The target is the ATP-cone domain of the transcriptional repressor NrdR from Prochlorococcus marinus.

Target sequence: ITVLKRNGNRETFNRSKILNGLTLACQKTGLEQDRLESMVNELELQLQQRSGREVNSAEIGEMVLDQLSEMSEVAYVRFASVYRDFRGVND

Starting minibinder: SRLEELQAELAEMQGIVYNLHREFVAGLPPEARREVSEAVEAIQDPSVDEESPEYAAWVEAFSKHIGSPRGLPVGEAAFRTMARLREEVAALQ

This is the structural model for those sequences.
């Protein structure tokens, strides 16, 4: 799976990057690590089911934020602020 | 202490709100940028709630000028979070 960044660069999908961002966003929210791992596993499954091998980084951010909006408003806001590719800014 | 932790969370959330709005308005004409920025400042007043005219004006200005599908929902979530944190801080003071 190749991630197409907003600046035009491409990189291989890195689940650890997403998981780290989730871990930071979910500090002190009561969400357990195994639940965050499950979110990343589900994200990977959805990406593997795509007909193409590319996904843009904004789309990944949207997928994560959809799940967070159901789990924690604090985590949702924090993740939106940290996942810079969603907002159109490279990290 | 718990109070210091809550105050830090409140400051963090306030900073996130300002940074997100700054990024969303960067490409707008000066008049539109001013309108949205003034609306954001108005809703920072602790006396403003979801029924206040300041909140309605912010929702309208944001919706009118910002086309991001996540912009308004994120802003609304941040508003609710700040209001809750302010209440928690007040309860400890």
């Amino acid at each position: 799976i190749t991630v197409l960044k907003r600046n035009g660069n491409r990189e291989t999908f890195n689940r650890s990057k997403i998981l780290n961002g989730l871990t930071l966003a979910c500090q002190k929210t009561g969400l357990e690590q195994d639940r965050l791992e499950s979110m990343v596993n589900e994200l990977e499954l959805q990406l593997q089911q795509r007909s193409g091998r590319e996904v843009n980084s904004a789309e990944i951010g949207e997928m994560v934020l959809d799940q967070l909006s159901e789990m924690s408003e604090v985590a949702y806001v924090r993740f939106a602020s940290v996942y810079r590719d969603f907002r159109g800014v490279n990290d | 202490s718990r109070l210091e932790e809550l105050q830090a969370e409140l400051a963090e959330m306030q900073g996130i709100v300002y940074n997100l709005h700054r990024e969303f308005v960067a490409g707008l004409p000066p008049e539109a940028r001013r309108e949205v920025s003034e609306a954001v400042e108005a809703i920072q007043d602790p006396s403003v709630d979801e029924e206040s005219p300041e909140y309605a004006a912010w929702v309208e200005a944001f919706s009118k000028h910002i086309g991001s599908p996540r912009g308004l929902p994120v802003g609304e979530a941040a508003f609710r979070t700040m209001a809750r944190l302010r209440e928690e801080v007040a309860a400890l003071q």

All structures and effects on binding here are computed, not measured, and reflect how a structure prediction model judges the interface.

With R80L, predicted affinity falls. In the starting design, our first baseline, R80 on binder helix 4 lies against target E73 and forms a salt bridge with it. Leucine cannot pair with that charge, but the variant has no reliably modelled binding mode, so the cause is uncertain.

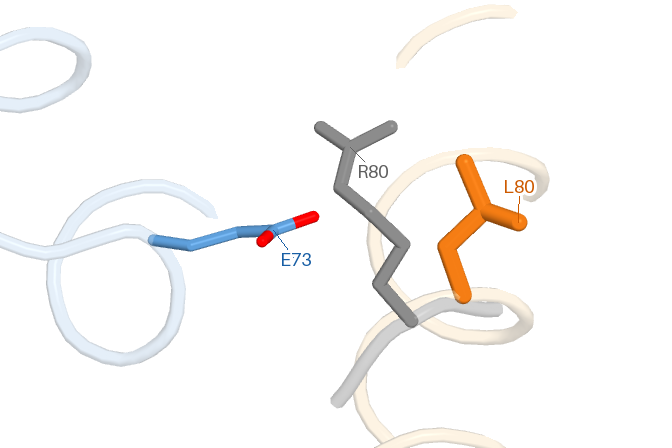
R80L beside target E73, with the old side chain in gray, the new one in orange and the target's residues in blue. Throughout, dashed lines are the polar contacts of just the one model drawn; some don't hold up in repeat predictions, and the text doesn't count them.

A77L makes the modelled interface deteriorate sharply. The small alanine on helix 4 rests on target Y76, and leucine may be too bulky there. That is only an inference, since this complex cannot be placed with confidence either.

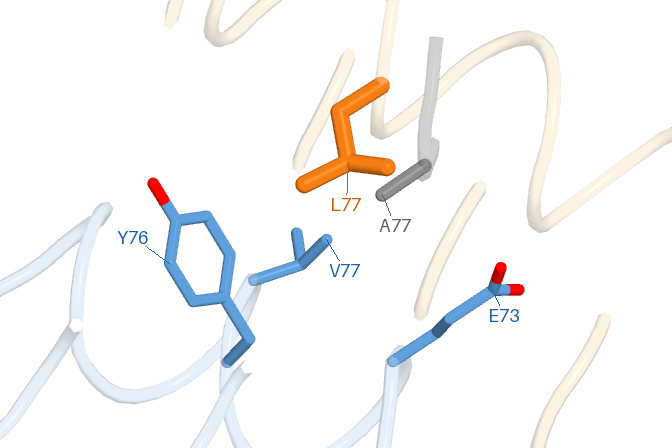
A77L with target E73, Y76 and V77.

V17S+T81V raises predicted affinity and becomes the baseline. Position 17 on helix 1 makes no lasting target contact as either residue. On helix 4, T81 only grazes target E73 and V74, whereas valine settles against both. Trading a hydroxyl for a methyl plausibly suits this partly nonpolar patch, though neither mutation is tested alone.

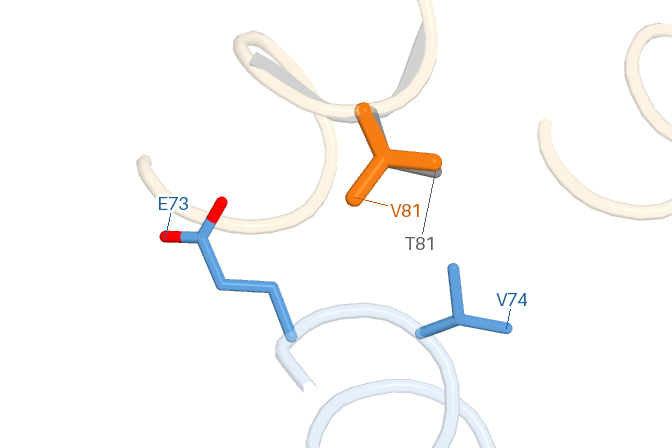
T81V with target E73 and V74.

I16V+E23H leaves predicted affinity about level, and the baseline stays. On helix 1, the shortened residue 16 touches target V77 instead of R78, while histidine gives up the glutamate's packing and salt bridge with target R84. Binder R70 gains contact with target Y76, so gains and losses may cancel.

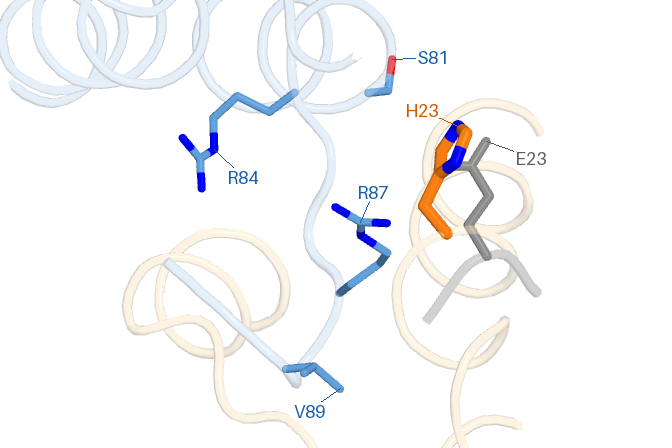
E23H with target S81, R84, R87 and V89.

After R70A, the modelled interface is about as good as before, and the mutation is not kept. The helix 4 arginine lies along target E62 and R87 and pairs with the charge of E62; alanine touches only target F86. That salt bridge appears dispensable here, perhaps because exposed charges are nearly as well satisfied by water.

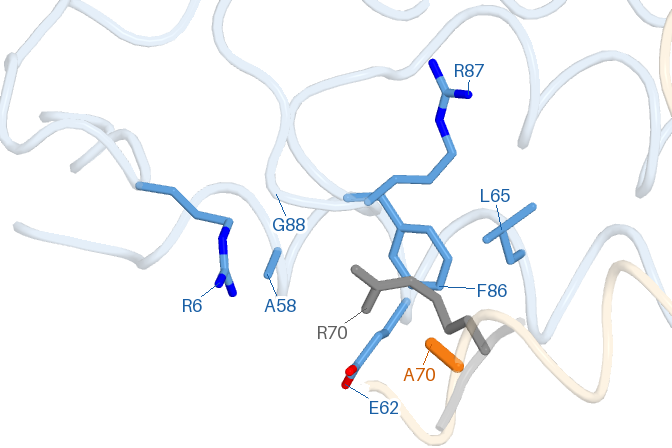
R70A amid target residues including E62, L65, F86 and R87.

F24M+L72I makes no appreciable difference to predicted affinity and is set aside. F24 on helix 1 just brushes target R87 and V89, methionine finds no steady partner, and position 72 on helix 4 has none either way. The salt bridge from binder E23 to target R84 disappears, again without evident net cost.

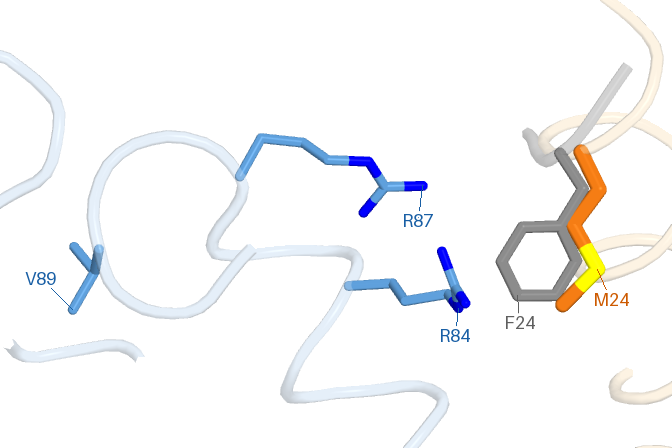
F24M with target R84, R87 and V89.

With E12Y+E23Y, the modelled interface deteriorates. These helix 1 glutamates form salt bridges with target R78 and R84, respectively. Y12 still leans on R78 but cannot complement its charge, and Y23 meets target F86. The binder shifts, bringing its L20 and F24 onto F86 and giving its R70 a backbone hydrogen bond with target R84. The new contacts apparently do not make up for removing both acids from a basic surface.

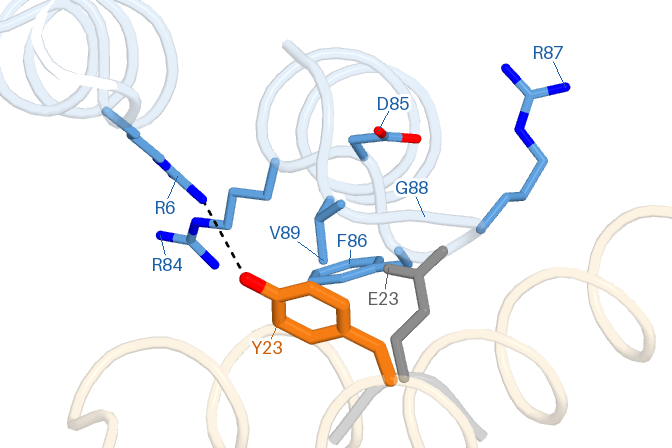
E23Y with nearby target residues including R84, F86 and R87.

G27S+V40F improves the modelled interface, and both mutations join the baseline. Neither position 27, in a loop, nor position 40, on helix 2, consistently touches the target before or after, and binder R70 actually loses its packing and salt bridge with target E62. The contacts do not explain this gain.

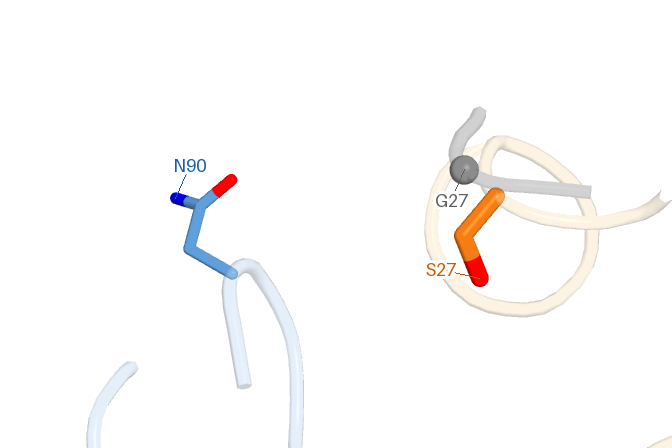
G27S with target N90.

For R70F+V81R, predicted affinity falls steeply. In this baseline, R70 lies against target L65 and F86 and forms a salt bridge with D66. Phenylalanine keeps that packing and adds target E62, but loses the charge pair. R81 retains target V74 while losing E73, and binder L20 picks up target R87. A long, charged residue may fit poorly where valine sat, although either mutation could be responsible.

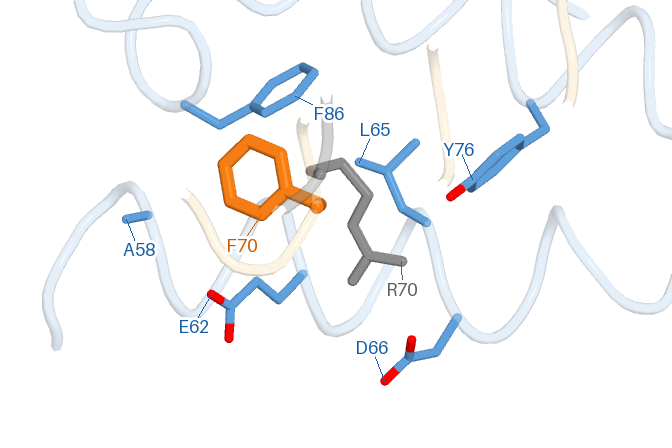
R70F among target residues including E62, L65, D66 and F86.

R70D+R80I also brings a large fall in predicted affinity. Aspartate still touches target F86, but loses the bridge to target D66 and puts a negative charge near E62. Isoleucine hardly reaches target E73, the arginine's former partner, and binder E23 loses its bridge to target R84. Repulsion on top of lost charge pairs is a likely explanation.

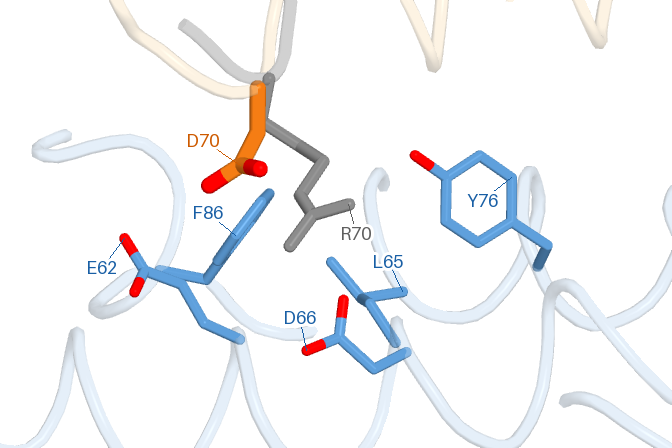
R70D with target E62, L65, D66, Y76 and F86.

L20F+A77R lowers predicted affinity. On helix 1, L20 rests on target S81, while phenylalanine holds no stable contact. R77 looks productive, keeping target Y76, reaching S69 and forming a salt bridge with E73, and binder I16 gains target V77. However, binder R70 comes off target L65 and binder V74 comes off target Y76, suggesting that accommodating the larger residues disturbs nearby packing.

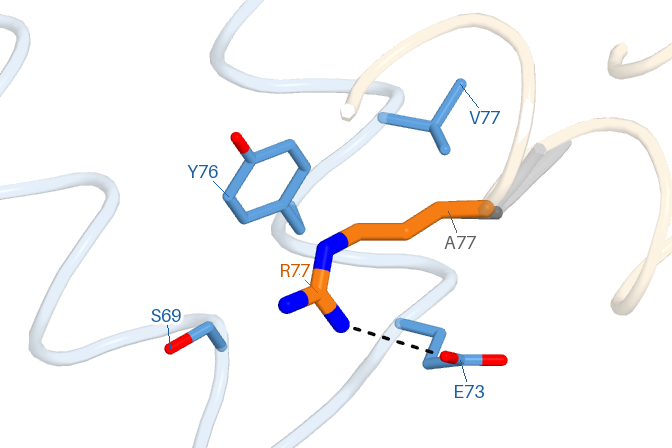
A77R with target S69, E73, Y76 and V77.

Under F24I+V81Y, the modelled interface deteriorates. Position 24 has no persistent contact in either form. Tyrosine at 81 touches target V74 but not E73, where valine touched both. Binder E9 gains a salt bridge with target R78 and binder V74 meets target V77, but R70 loses its hold on target L65 and D66. The bulky ring is the likelier culprit, though it is not isolated.

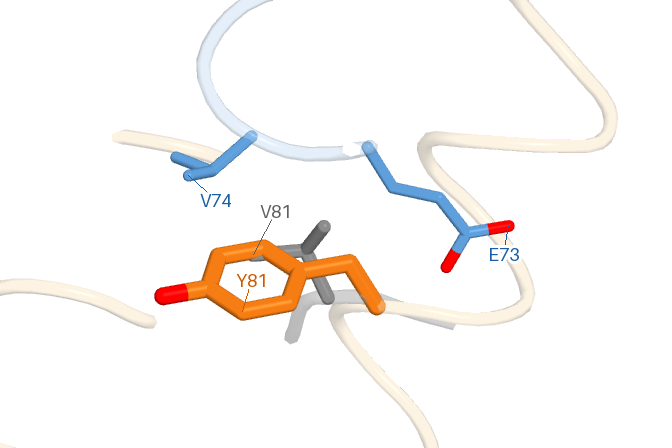
V81Y with target E73 and V74.

L20F alone leaves predicted affinity essentially unchanged and is not carried forward. This time the ring lies across target A80, S81 and R84, and binder I16 adds target V77 and S81, so more contact need not mean a better design. The result also points to A77R, alone or in combination, as the liability in L20F+A77R.

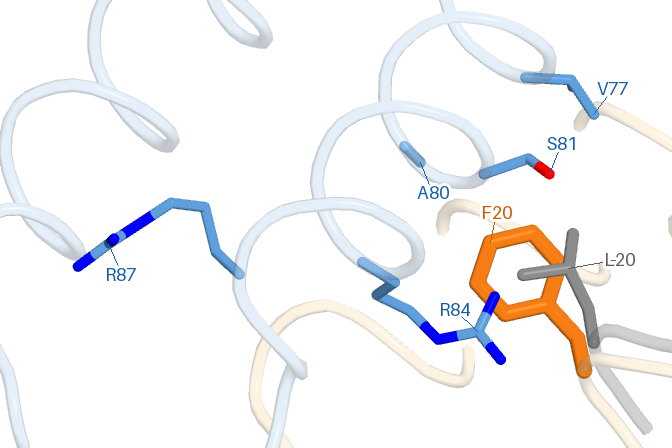
L20F with target V77, A80, S81, R84 and R87.

With P73Q, predicted affinity rises, and this variant becomes the baseline. The helix 4 proline only skims target Y76; glutamine both lies against it and hydrogen bonds to it. Binder R70 also gains a hydrogen bond to Y76 and recovers its packing and salt bridge with target E62. The benefit probably comes from engaging both the ring and the polar character of the tyrosine, and replacing proline may also ease the helix.

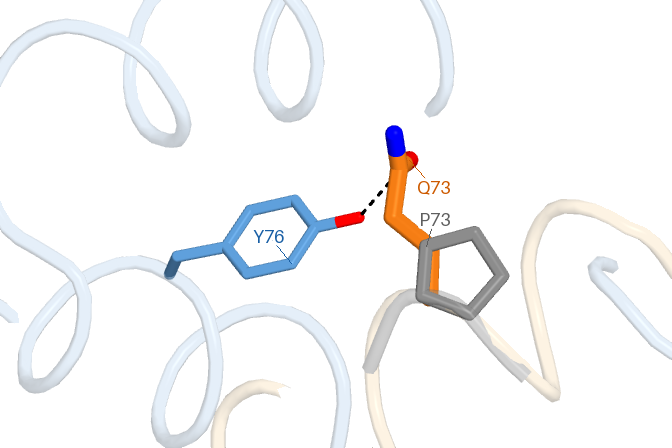
P73Q with target Y76.

E23R+R80M holds predicted affinity roughly steady, so the baseline stands. E23 had salt bridges with target R84 and R87, whereas arginine hydrogen bonds to the backbone of target S81 and R84. Methionine at 80 loses the bridge to target E73 and scarcely touches it. The new hydrogen bonds may compensate, and evidently none of these charge pairs is indispensable.

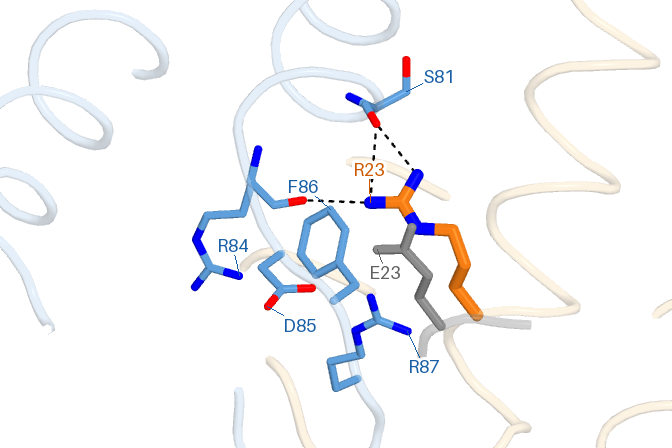
E23R with target S81, R84, D85, F86 and R87.

Q73Y+V81M causes the modelled interface to deteriorate greatly. Y73 stays against target Y76 but lacks the glutamine's hydrogen bond, while M81 keeps target E73 and V74 and extends to V77. Around them, binder A77 moves from target Y76 to E73, binder A78 loses target V77, and binder R70 loses target F86. Together, the larger side chains seem to spoil the close seating of helix 4.

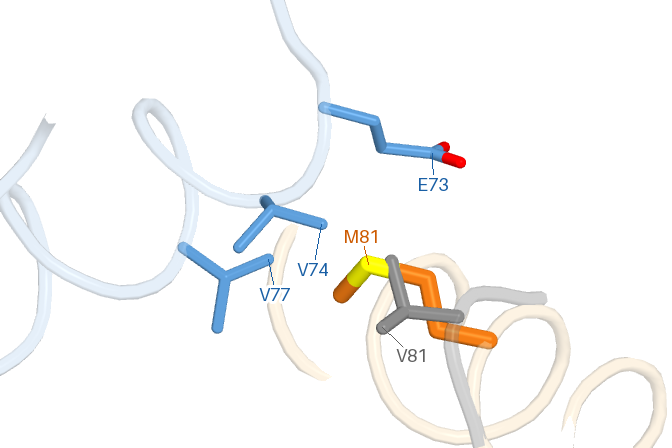
V81M with target E73, V74 and V77.

I16P+R70L sends predicted affinity far down. Proline gives up the isoleucine's contact with target R78, only grazes V77 and S81, and probably distorts helix 1. Leucine retains just the packing against target E62 out of the arginine's whole network. The binder shifts, and its E23 parts from target R84. Since R70A was tolerated on an earlier baseline, proline is a strong suspect, but R70 now has more contacts to lose.

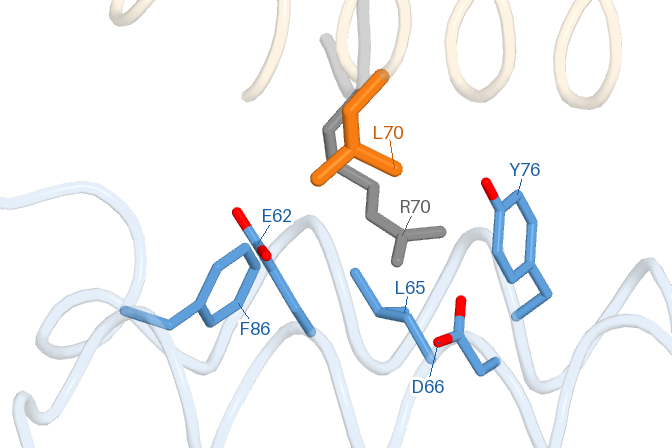
R70L with target E62, L65, D66, Y76 and F86.

With A78Y, predicted affinity falls. The helix 4 alanine sits against target V77, which the much larger tyrosine hardly touches. Binder R70 gains a hydrogen bond to the backbone of target E62, and binder R80 gains packing against target E73, but the ring seems unable to reproduce the snug fit of a methyl group.

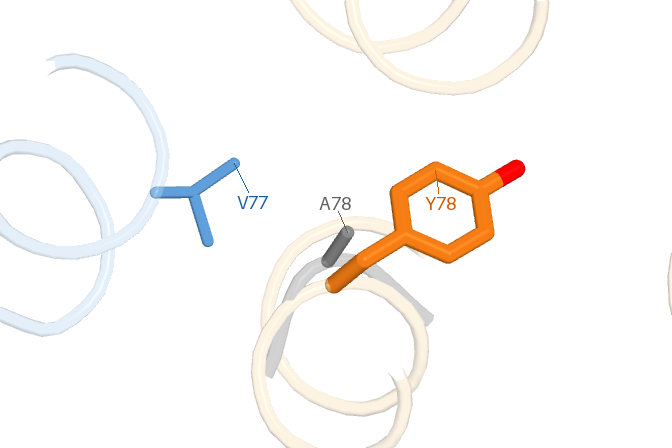
A78Y with target V77.

The best design overall is V17S+G27S+V40F+P73Q+T81V. Its interface is modelled with confidence and ranks far above the starting one.

Final sequence: SRLEELQAELAEMQGISYNLHREFVASLPPEARREVSEAFEAIQDPSVDEESPEYAAWVEAFSKHIGSPRGLQVGEAAFRVMARLREEVAALQ

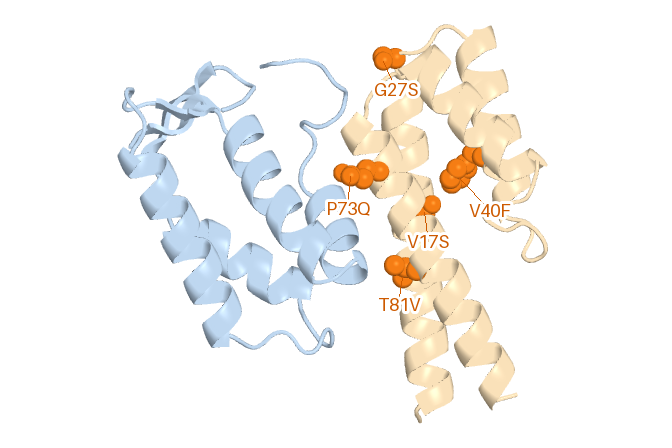
The whole final complex, with the target in pale blue, the binder in pale orange and side chains that differ from the start as orange spheres.

For this target, the predictions favor a helix seated closely against target E73, V74, Y76, V77 and A80. On the binder, that means alanines at 77 and 78, compact valines at 74 and 81, and glutamine at 73 to hydrogen bond with target Y76. Every variant with a bulkier residue at 77, 78 or 81 fares worse, although those at 81 all carry a second mutation, and position 74 is never varied. Helix 1 adds nonpolar support, with M13 on target V74 and V77, I16 on R78, L20 on S81 and F24 on F86; phenylalanine is also tolerated at 20.

Around this core, the predictions favor complementary charges: binder E12 facing target R78, E23 facing target R84 and R87, R70 facing target E62 and D66, and R80 facing target E73. Several of these pairs can be traded away with little predicted cost, depending on context. Beyond crowding helix 4, the predictions argue against leucine at 80 and, from paired mutations, against an acid at 70, proline at 16 and replacing both E12 and E23 with tyrosine.